Researcher: The target is a Tol-pal system-associated acyl-CoA thioesterase from a gammaproteobacterium, and the binder is a helical minibinder of 82 residues.

Target sequence: MTEFIFPVRVYYEDTDVAGIVYHANYLRFFERGRTEWLRELGVDQTVLIDQGLAFAVTKINIDYIKPARFNDLLEVVTVIDSSKRASLIFKQVIRDKNRQDHIYSKAEVKAACIDMKTLKPKALPKQLLKEIICER

Starting binder: GRLDAEEIIDGLFDRFYDRFFDLQDNNGGRLSRRDARDLERDFDRAVDALLREVRREGNRFAEYMLRRFRASLHEFVRAFVN

Predicted starting complex, target first:
Amino acid sequence: MTEFIFPVRVYYEDTDVAGIVYHANYLRFFERGRTEWLRELGVDQTVLIDQGLAFAVTKINIDYIKPARFNDLLEVVTVIDSSKRASLIFKQVIRDKNRQDHIYSKAEVKAACIDMKTLKPKALPKQLLKEIICER
Amino acid sequence: GRLDAEEIIDGLFDRFYDRFFDLQDNNGGRLSRRDARDLERDFDRAVDALLREVRREGNRFAEYMLRRFRASLHEFVRAFVN
Repeated sequence: MTEFIFPVRVYYEDTDVAGIVYHANYLRFFERGRTEWLRELGVDQTVLIDQGLAFAVTKINIDYIKPARFNDLLEVVTVIDSSKRASLIFKQVIRDKNRQDHIYSKAEVKAACIDMKTLKPKALPKQLLKEIICER
Repeated sequence: GRLDAEEIIDGLFDRFYDRFFDLQDNNGGRLSRRDARDLERDFDRAVDALLREVRREGNRFAEYMLRRFRASLHEFVRAFVN
């Protein structure tokens, strides 16, 4: 499946007093990558909300490999690993934009499609799955 | 009239969607090797029938889209085996 790449600059707000990215903020970088991946497919969060749907992360496995620092230019690489009727599993990598073998963090993320009113699982929109299959 | 490539692909996708997830639900979120092969075979037959029809009409764009969709579908299905 096709890789999607989203750039992120590390700002002071992302770091602790030592200028190192606080571990929880890697989750926010990964989330931006998934959000922009959906936007690229034409099925972003606002389209889902209009349909009464949302994605909720149900599981994250994350490895912290190397510290990213203030002003580093990162790439969030997102790939769909697998799909079920009501969920997606993403594999994501945060790497240096200029040194693509320099990995800061990896994540595997399971996101469930849910009905916003009931918070129960709901089937992925057919249009989203069609876009994933066709790699548009 | 003429077959519209988009209508053809949407029709194939709708049949694939329901069957793929039904098989996956019956196998704990994965596909058995047999189910994947059966799914691909059945869709290849459907695609082959449509290819004969679009070739008879001289619709080269629909022919290209059908071949591409078949290849993409095989790749997608294989990701769920095992």

Which site are we discussing?

Modeller: The target's C-terminal helix and tail, with the neighbouring strand and loop from Asp81 to Arg85. All structures and outcomes here are computed, and none rests on a binding measurement. The starting binder has no reliable docked position.

Researcher: What does A79S do in the binder's third helix?

Modeller: It scores about level with the start. Serine adds a small hydroxyl, but the binder still finds no dependable placement.

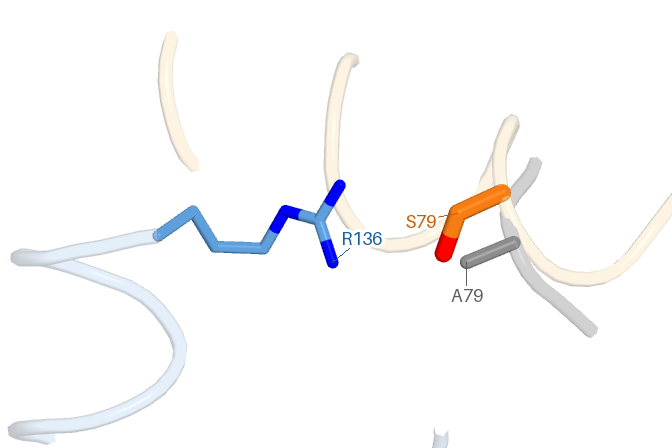
A79S near target Arg136, with the old side chain gray, the new one orange and target residues blue. Throughout, dashed lines are the polar contacts of just the one model drawn; some don't hold up in repeat predictions, and the text doesn't count them.

Researcher: And Y17S, in the first helix?

Modeller: That variant scores below the start. It gives up a large aromatic surface, but neither design docks convincingly, so contacts cannot explain the drop.

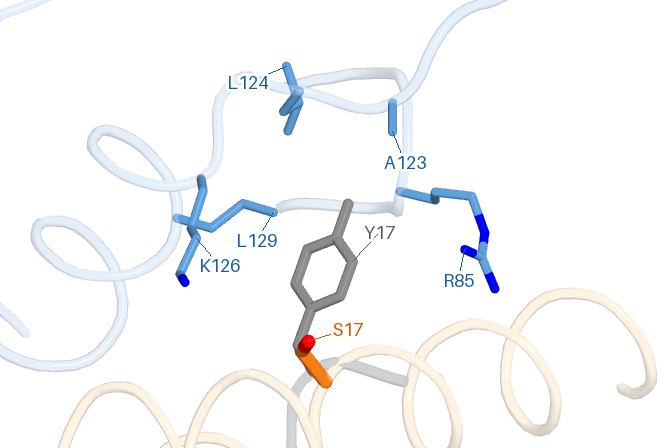
Y17S with target Arg85, Leu124, Lys126 and Leu129.

Researcher: What about F80E, near the end of the third helix?

Modeller: It is predicted to bind far better and becomes the template, the design that further substitutions build on. A defined pose appears, with Glu80 resting against target Ser82 and hydrogen bonding to it and to the backbone of Ser83. A carboxylate can accept bonds from this polar strand, as phenylalanine cannot, which probably helps anchor the binder.

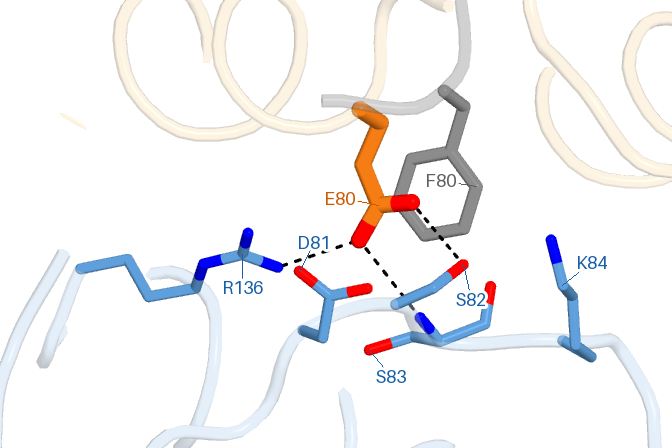
F80E with target Ser82, Ser83 and Arg136.

Researcher: How does F21L+D25V+E80R fare?

Modeller: It is far inferior by the score, and docking becomes uncertain. In the template's first helix, Phe21 lies against target Lys84, Arg85 and Leu129, while Asp25 forms a salt bridge with Arg85. This variant shrinks the first, removes the second's charge and reverses the charge at 80, so the blame cannot be apportioned.

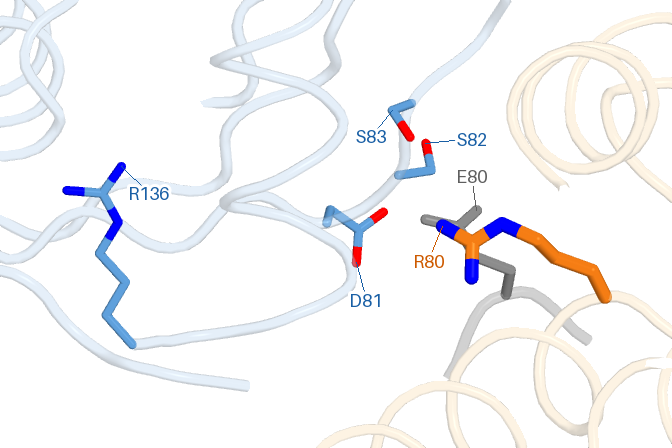
E80R with target Asp81, Ser82, Ser83 and Arg136.

Researcher: And F21Y alone?

Modeller: It is predicted to bind worse. Tyrosine touches the same target residues as phenylalanine, while binder Tyr17 loses its hydrogen bond to the backbone of target Leu124. The added hydroxyl may fit poorly, though the contacts leave the cause open.

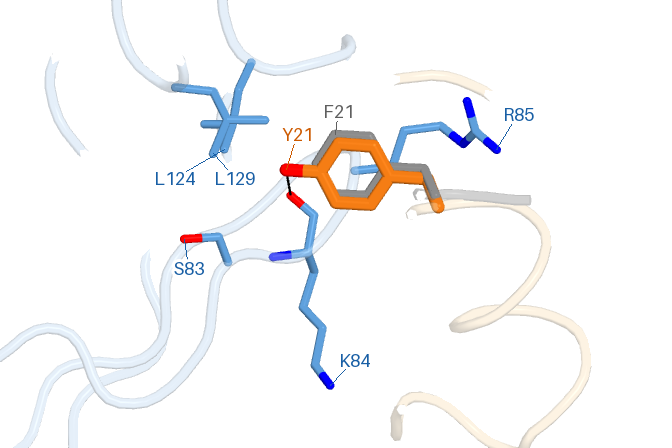
F21Y with target Lys84, Arg85 and Leu129.

Researcher: What happens with F13W+D14E+F76W, spanning the first and third helices?

Modeller: It scores below the template. Trp13 keeps Phe13's packing along the target helix and adds a hydrogen bond to Lys126's backbone, and Glu14 preserves the salt bridge to Lys126. However, Phe76 touches target Ser83, Leu129, Ile132 and Ile133, whereas Trp76 retains only Ile133. Binder Phe16 also leaves Ile133. Lost packing may outweigh the new bonds, but no substitution is isolated.

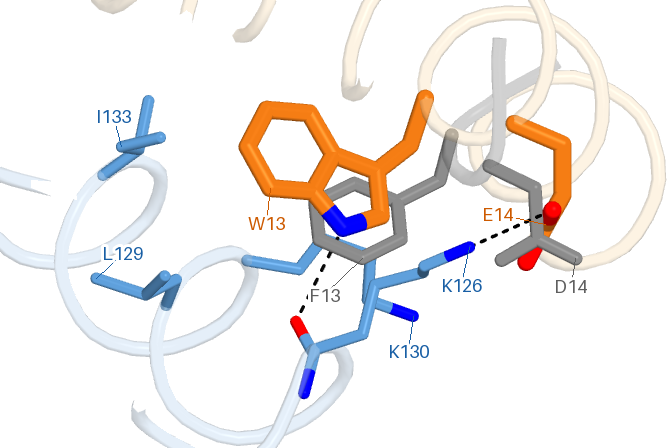
F13W and D14E with target Lys126, Leu129, Lys130 and Ile133.

Researcher: What about V54A, in the second helix?

Modeller: It is predicted to be tolerated, without gain, so the template stays. Neither side chain makes lasting contact with the target.

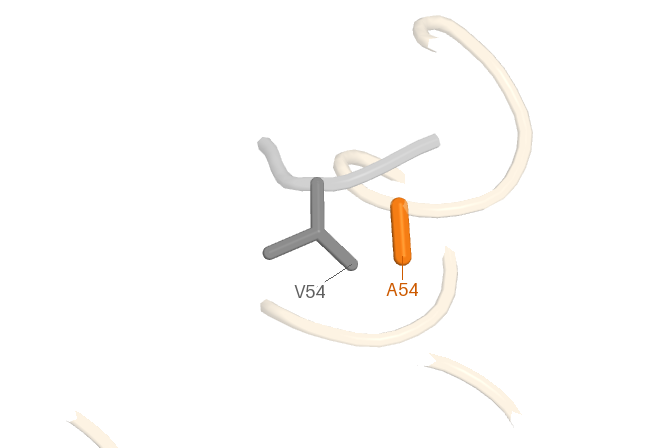
V54A, with no target residue close enough to draw.

Researcher: Does D25E matter?

Modeller: It is predicted to be advantageous and joins the template. Glutamate keeps aspartate's salt bridge to target Arg85, and its extra methylene may allow a more comfortable geometry. Tyr17's bond to Leu124 disappears here too, so that bond seems dispensable.

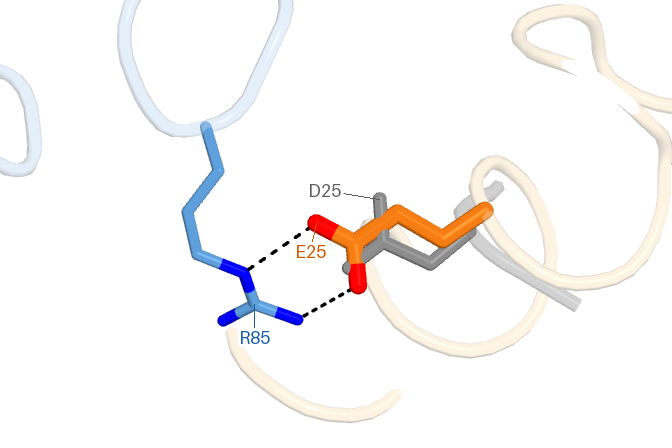
D25E with target Arg85.

Researcher: How about F21W+F76P+A79E?

Modeller: It scores far below the template, with no trustworthy pose. Tryptophan enlarges the ring beside target Arg85, proline removes the ring at 76 and may disrupt the third helix, and glutamate puts a charge where Ala79 touches target Met1. Any of these could contribute.

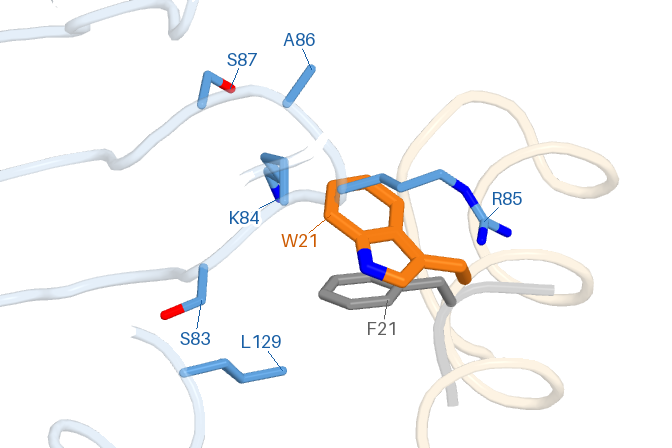
F21W superimposed on the template's pose, with target Lys84, Arg85 and Leu129.

Researcher: And F21E?

Modeller: It is predicted to be severely damaging. Glu21 keeps none of the ring's packing, and the binder shifts. Its first helix gains contacts with target Lys130 and Cys134, but Asp22 and Glu25 lose Arg85, and Gln24 loses its hydrogen bond to Ser83's backbone. Despite the positive charges nearby, this position apparently needs a nonpolar surface against Leu129 and the hydrocarbon stems of Lys84 and Arg85.

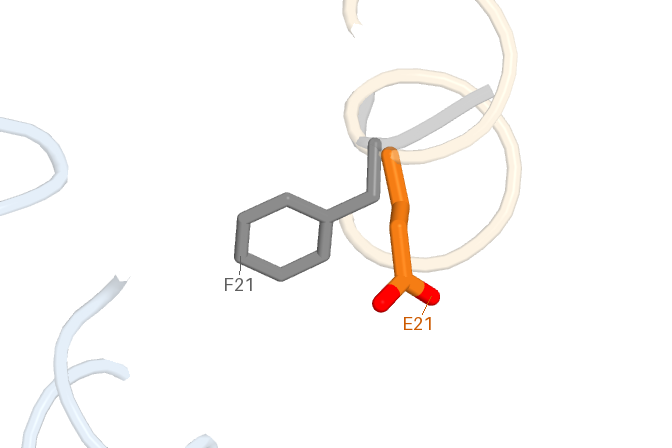
F21E with the designs superimposed and no target residue close enough to draw.

Researcher: What comes of F13W+Y17R+E80Y?

Modeller: It is predicted to bind far worse, and its placement is unresolved. Arginine brings positive charge where Tyr17 lies against target Lys126 and Leu129, tyrosine removes the carboxylate that bonds to Ser82 and Ser83, and tryptophan adds bulk at 13. Their effects cannot be separated.

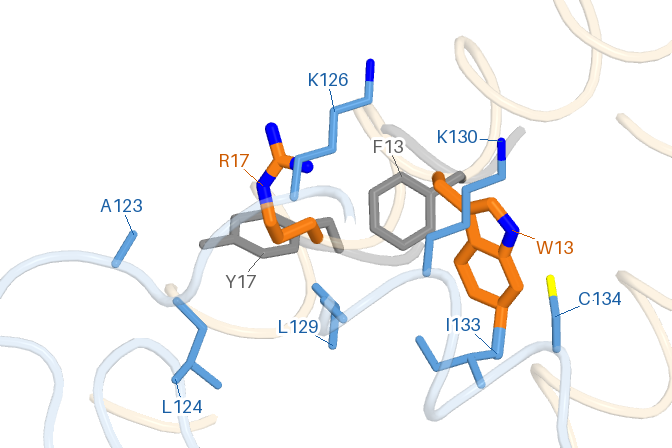
F13W and Y17R with target Lys126, Leu129, Lys130 and Ile133.

Researcher: And R19P+L50D+S72K, with a substitution in each helix?

Modeller: It is far superior by the score, and all three enter the template. Ser72 touches target Ile133, while the longer Lys72 also reaches Cys134. Positions 19 and 50 have no persistent target contact before or after. The extra packing may help, but proline and aspartate could also alter the binder's own shape, so none earns the credit alone.

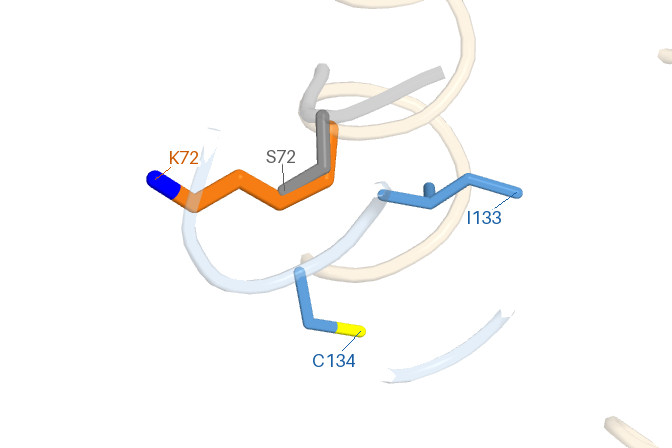
S72K with target Ile133 and Cys134.

Researcher: What does E75D do in the third helix?

Modeller: It scores about the same and is not kept. Glu75 only grazes target Arg136, and the shorter aspartate loses that touch, which seems to matter little.

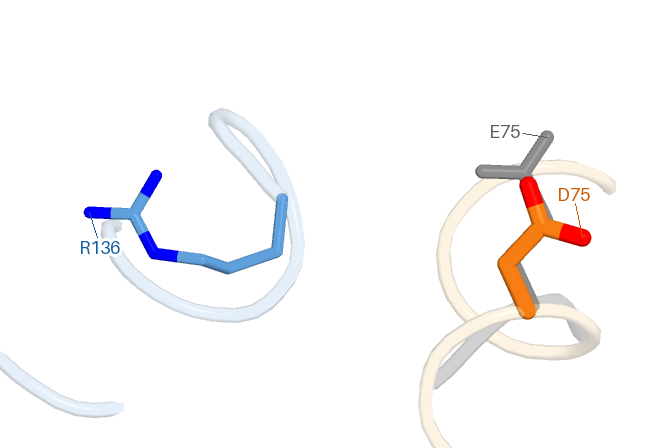
E75D with target Arg136.

Researcher: What about F21G?

Modeller: It is far inferior by the score. Glycine merely brushes target Arg85, leaving Lys84 and Leu129 without the ring. Binder Tyr17 and Gln24 gain hydrogen bonds to the target backbone, but the salt bridges from Asp18 to target Arg85 and Arg30 to target Asp81 vanish. Lost packing is the likely cause, perhaps compounded by glycine's weak preference for helices.

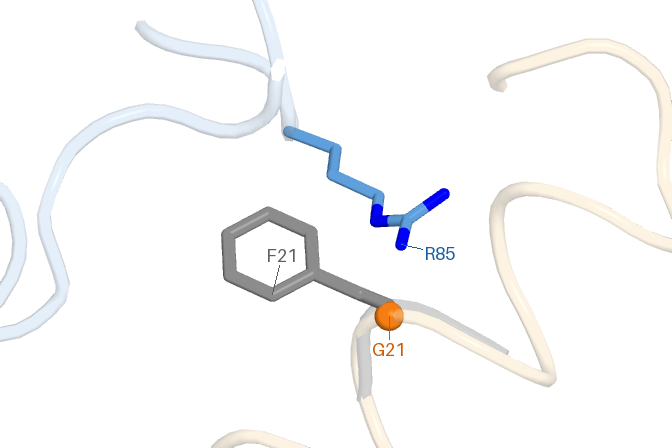
F21G with the designs superimposed, beside target Arg85.

Researcher: How does Q24E fare in the first helix?

Modeller: It is predicted to bind far worse. Gln24 hydrogen bonds to target Ser83's backbone, whereas Glu24 lies against Arg85 and forms a salt bridge with it. The pose moves, Asp18 loses Arg85, and Tyr17 leaves Leu129. Glutamine's amide can donate a hydrogen bond and a carboxylate cannot, so the new charge pair may come at the expense of the binder's alignment.

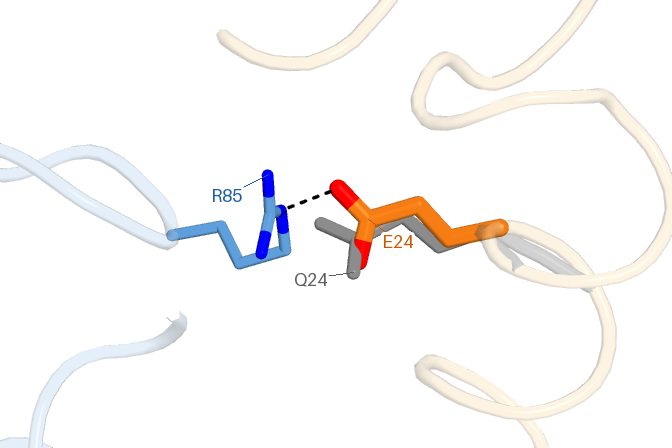
Q24E with the designs superimposed, beside target Arg85.

Researcher: And F76H?

Modeller: It scores below the template. Phe76 in this template touches target Ser83, Leu129, Ile133 and Arg136. Histidine keeps the last two and hydrogen bonds to Arg136, but loses the others, while Ala79 leaves Met1. A smaller, polar ring probably covers this largely hydrophobic patch less well.

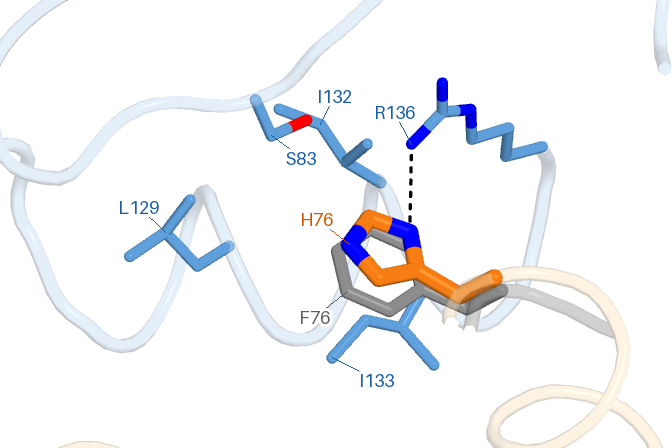
F76H with target Ser83, Leu129, Ile133 and Arg136.

Researcher: What about F76M?

Modeller: It is predicted to be very damaging. Methionine holds only Ile133. Despite some new packing elsewhere, Arg30 loses its salt bridge to target Asp81, and Glu80 loses one it makes with Arg136 in this template. Hydrophobicity alone seems insufficient: phenylalanine's size and flat shape may be what spans the patch.

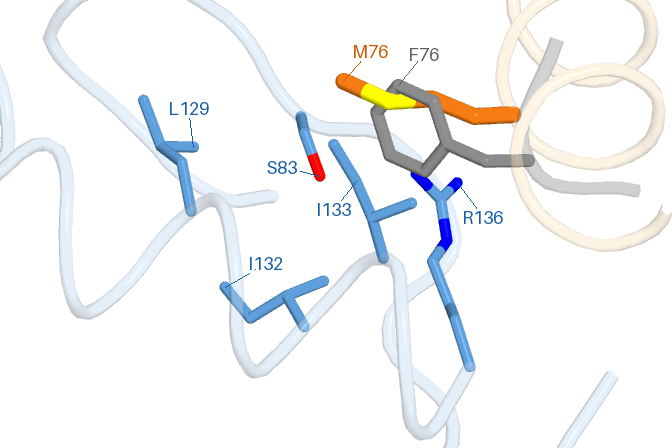
F76M with target Ser83, Leu129, Ile133 and Arg136.

Researcher: And E80N?

Modeller: It is predicted to bind worse. The shorter, neutral asparagine hardly reaches target Ser82 and Ser83, forfeiting glutamate's hydrogen bonds and its salt bridge to Arg136. Binder Gly29 also loses its backbone hydrogen bond to Lys84. Both reach and charge probably matter.

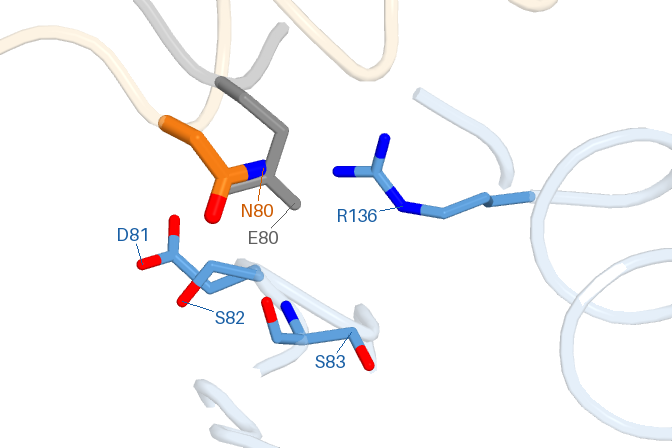
E80N with target Ser82, Ser83 and Arg136.

Researcher: Which design is best overall?

Modeller: The one carrying R19P+D25E+L50D+S72K+F80E. It scores far above the start and has a confidently predicted interface.

Final sequence: GRLDAEEIIDGLFDRFYDPFFDLQENNGGRLSRRDARDLERDFDRAVDADLREVRREGNRFAEYMLRRFRAKLHEFVRAEVN

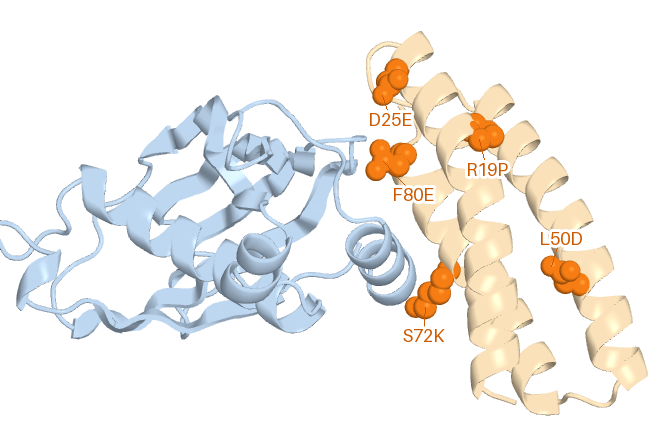
The final complex, with the target pale blue, the binder pale orange and side chains that differ from the start as orange spheres.

Researcher: What does this target want from a binder?

Modeller: The predictions favor an aromatic centre with a largely acidic rim. Binder Phe13, Tyr17, Phe21 and Phe76 gather around target Leu129, with Phe13 and Phe76 also covering Ile133. Phenylalanine is preferred over the alternatives tried at 21 and 76. Phe69 and Lys72 extend the packing to Cys134, although Lys72's benefit is not isolated.

At the rim, they favor glutamate at 80 for target Ser82, Ser83 and Arg136, glutamate at 25 for Arg85, and neutral glutamine at 24 for Ser83's backbone. Further salt bridges, not tested individually, join binder Asp10 to Lys130, Asp14 to Lys126, Asp18 and Asp22 to Arg85, and Arg30 to Asp81.

The predictions argue against replacing the central rings, putting a short neutral side chain at 80, or adding an acid at 21 or 24 simply because the target is basic there. A new polar contact does not appear to repay the loss of packing or alignment.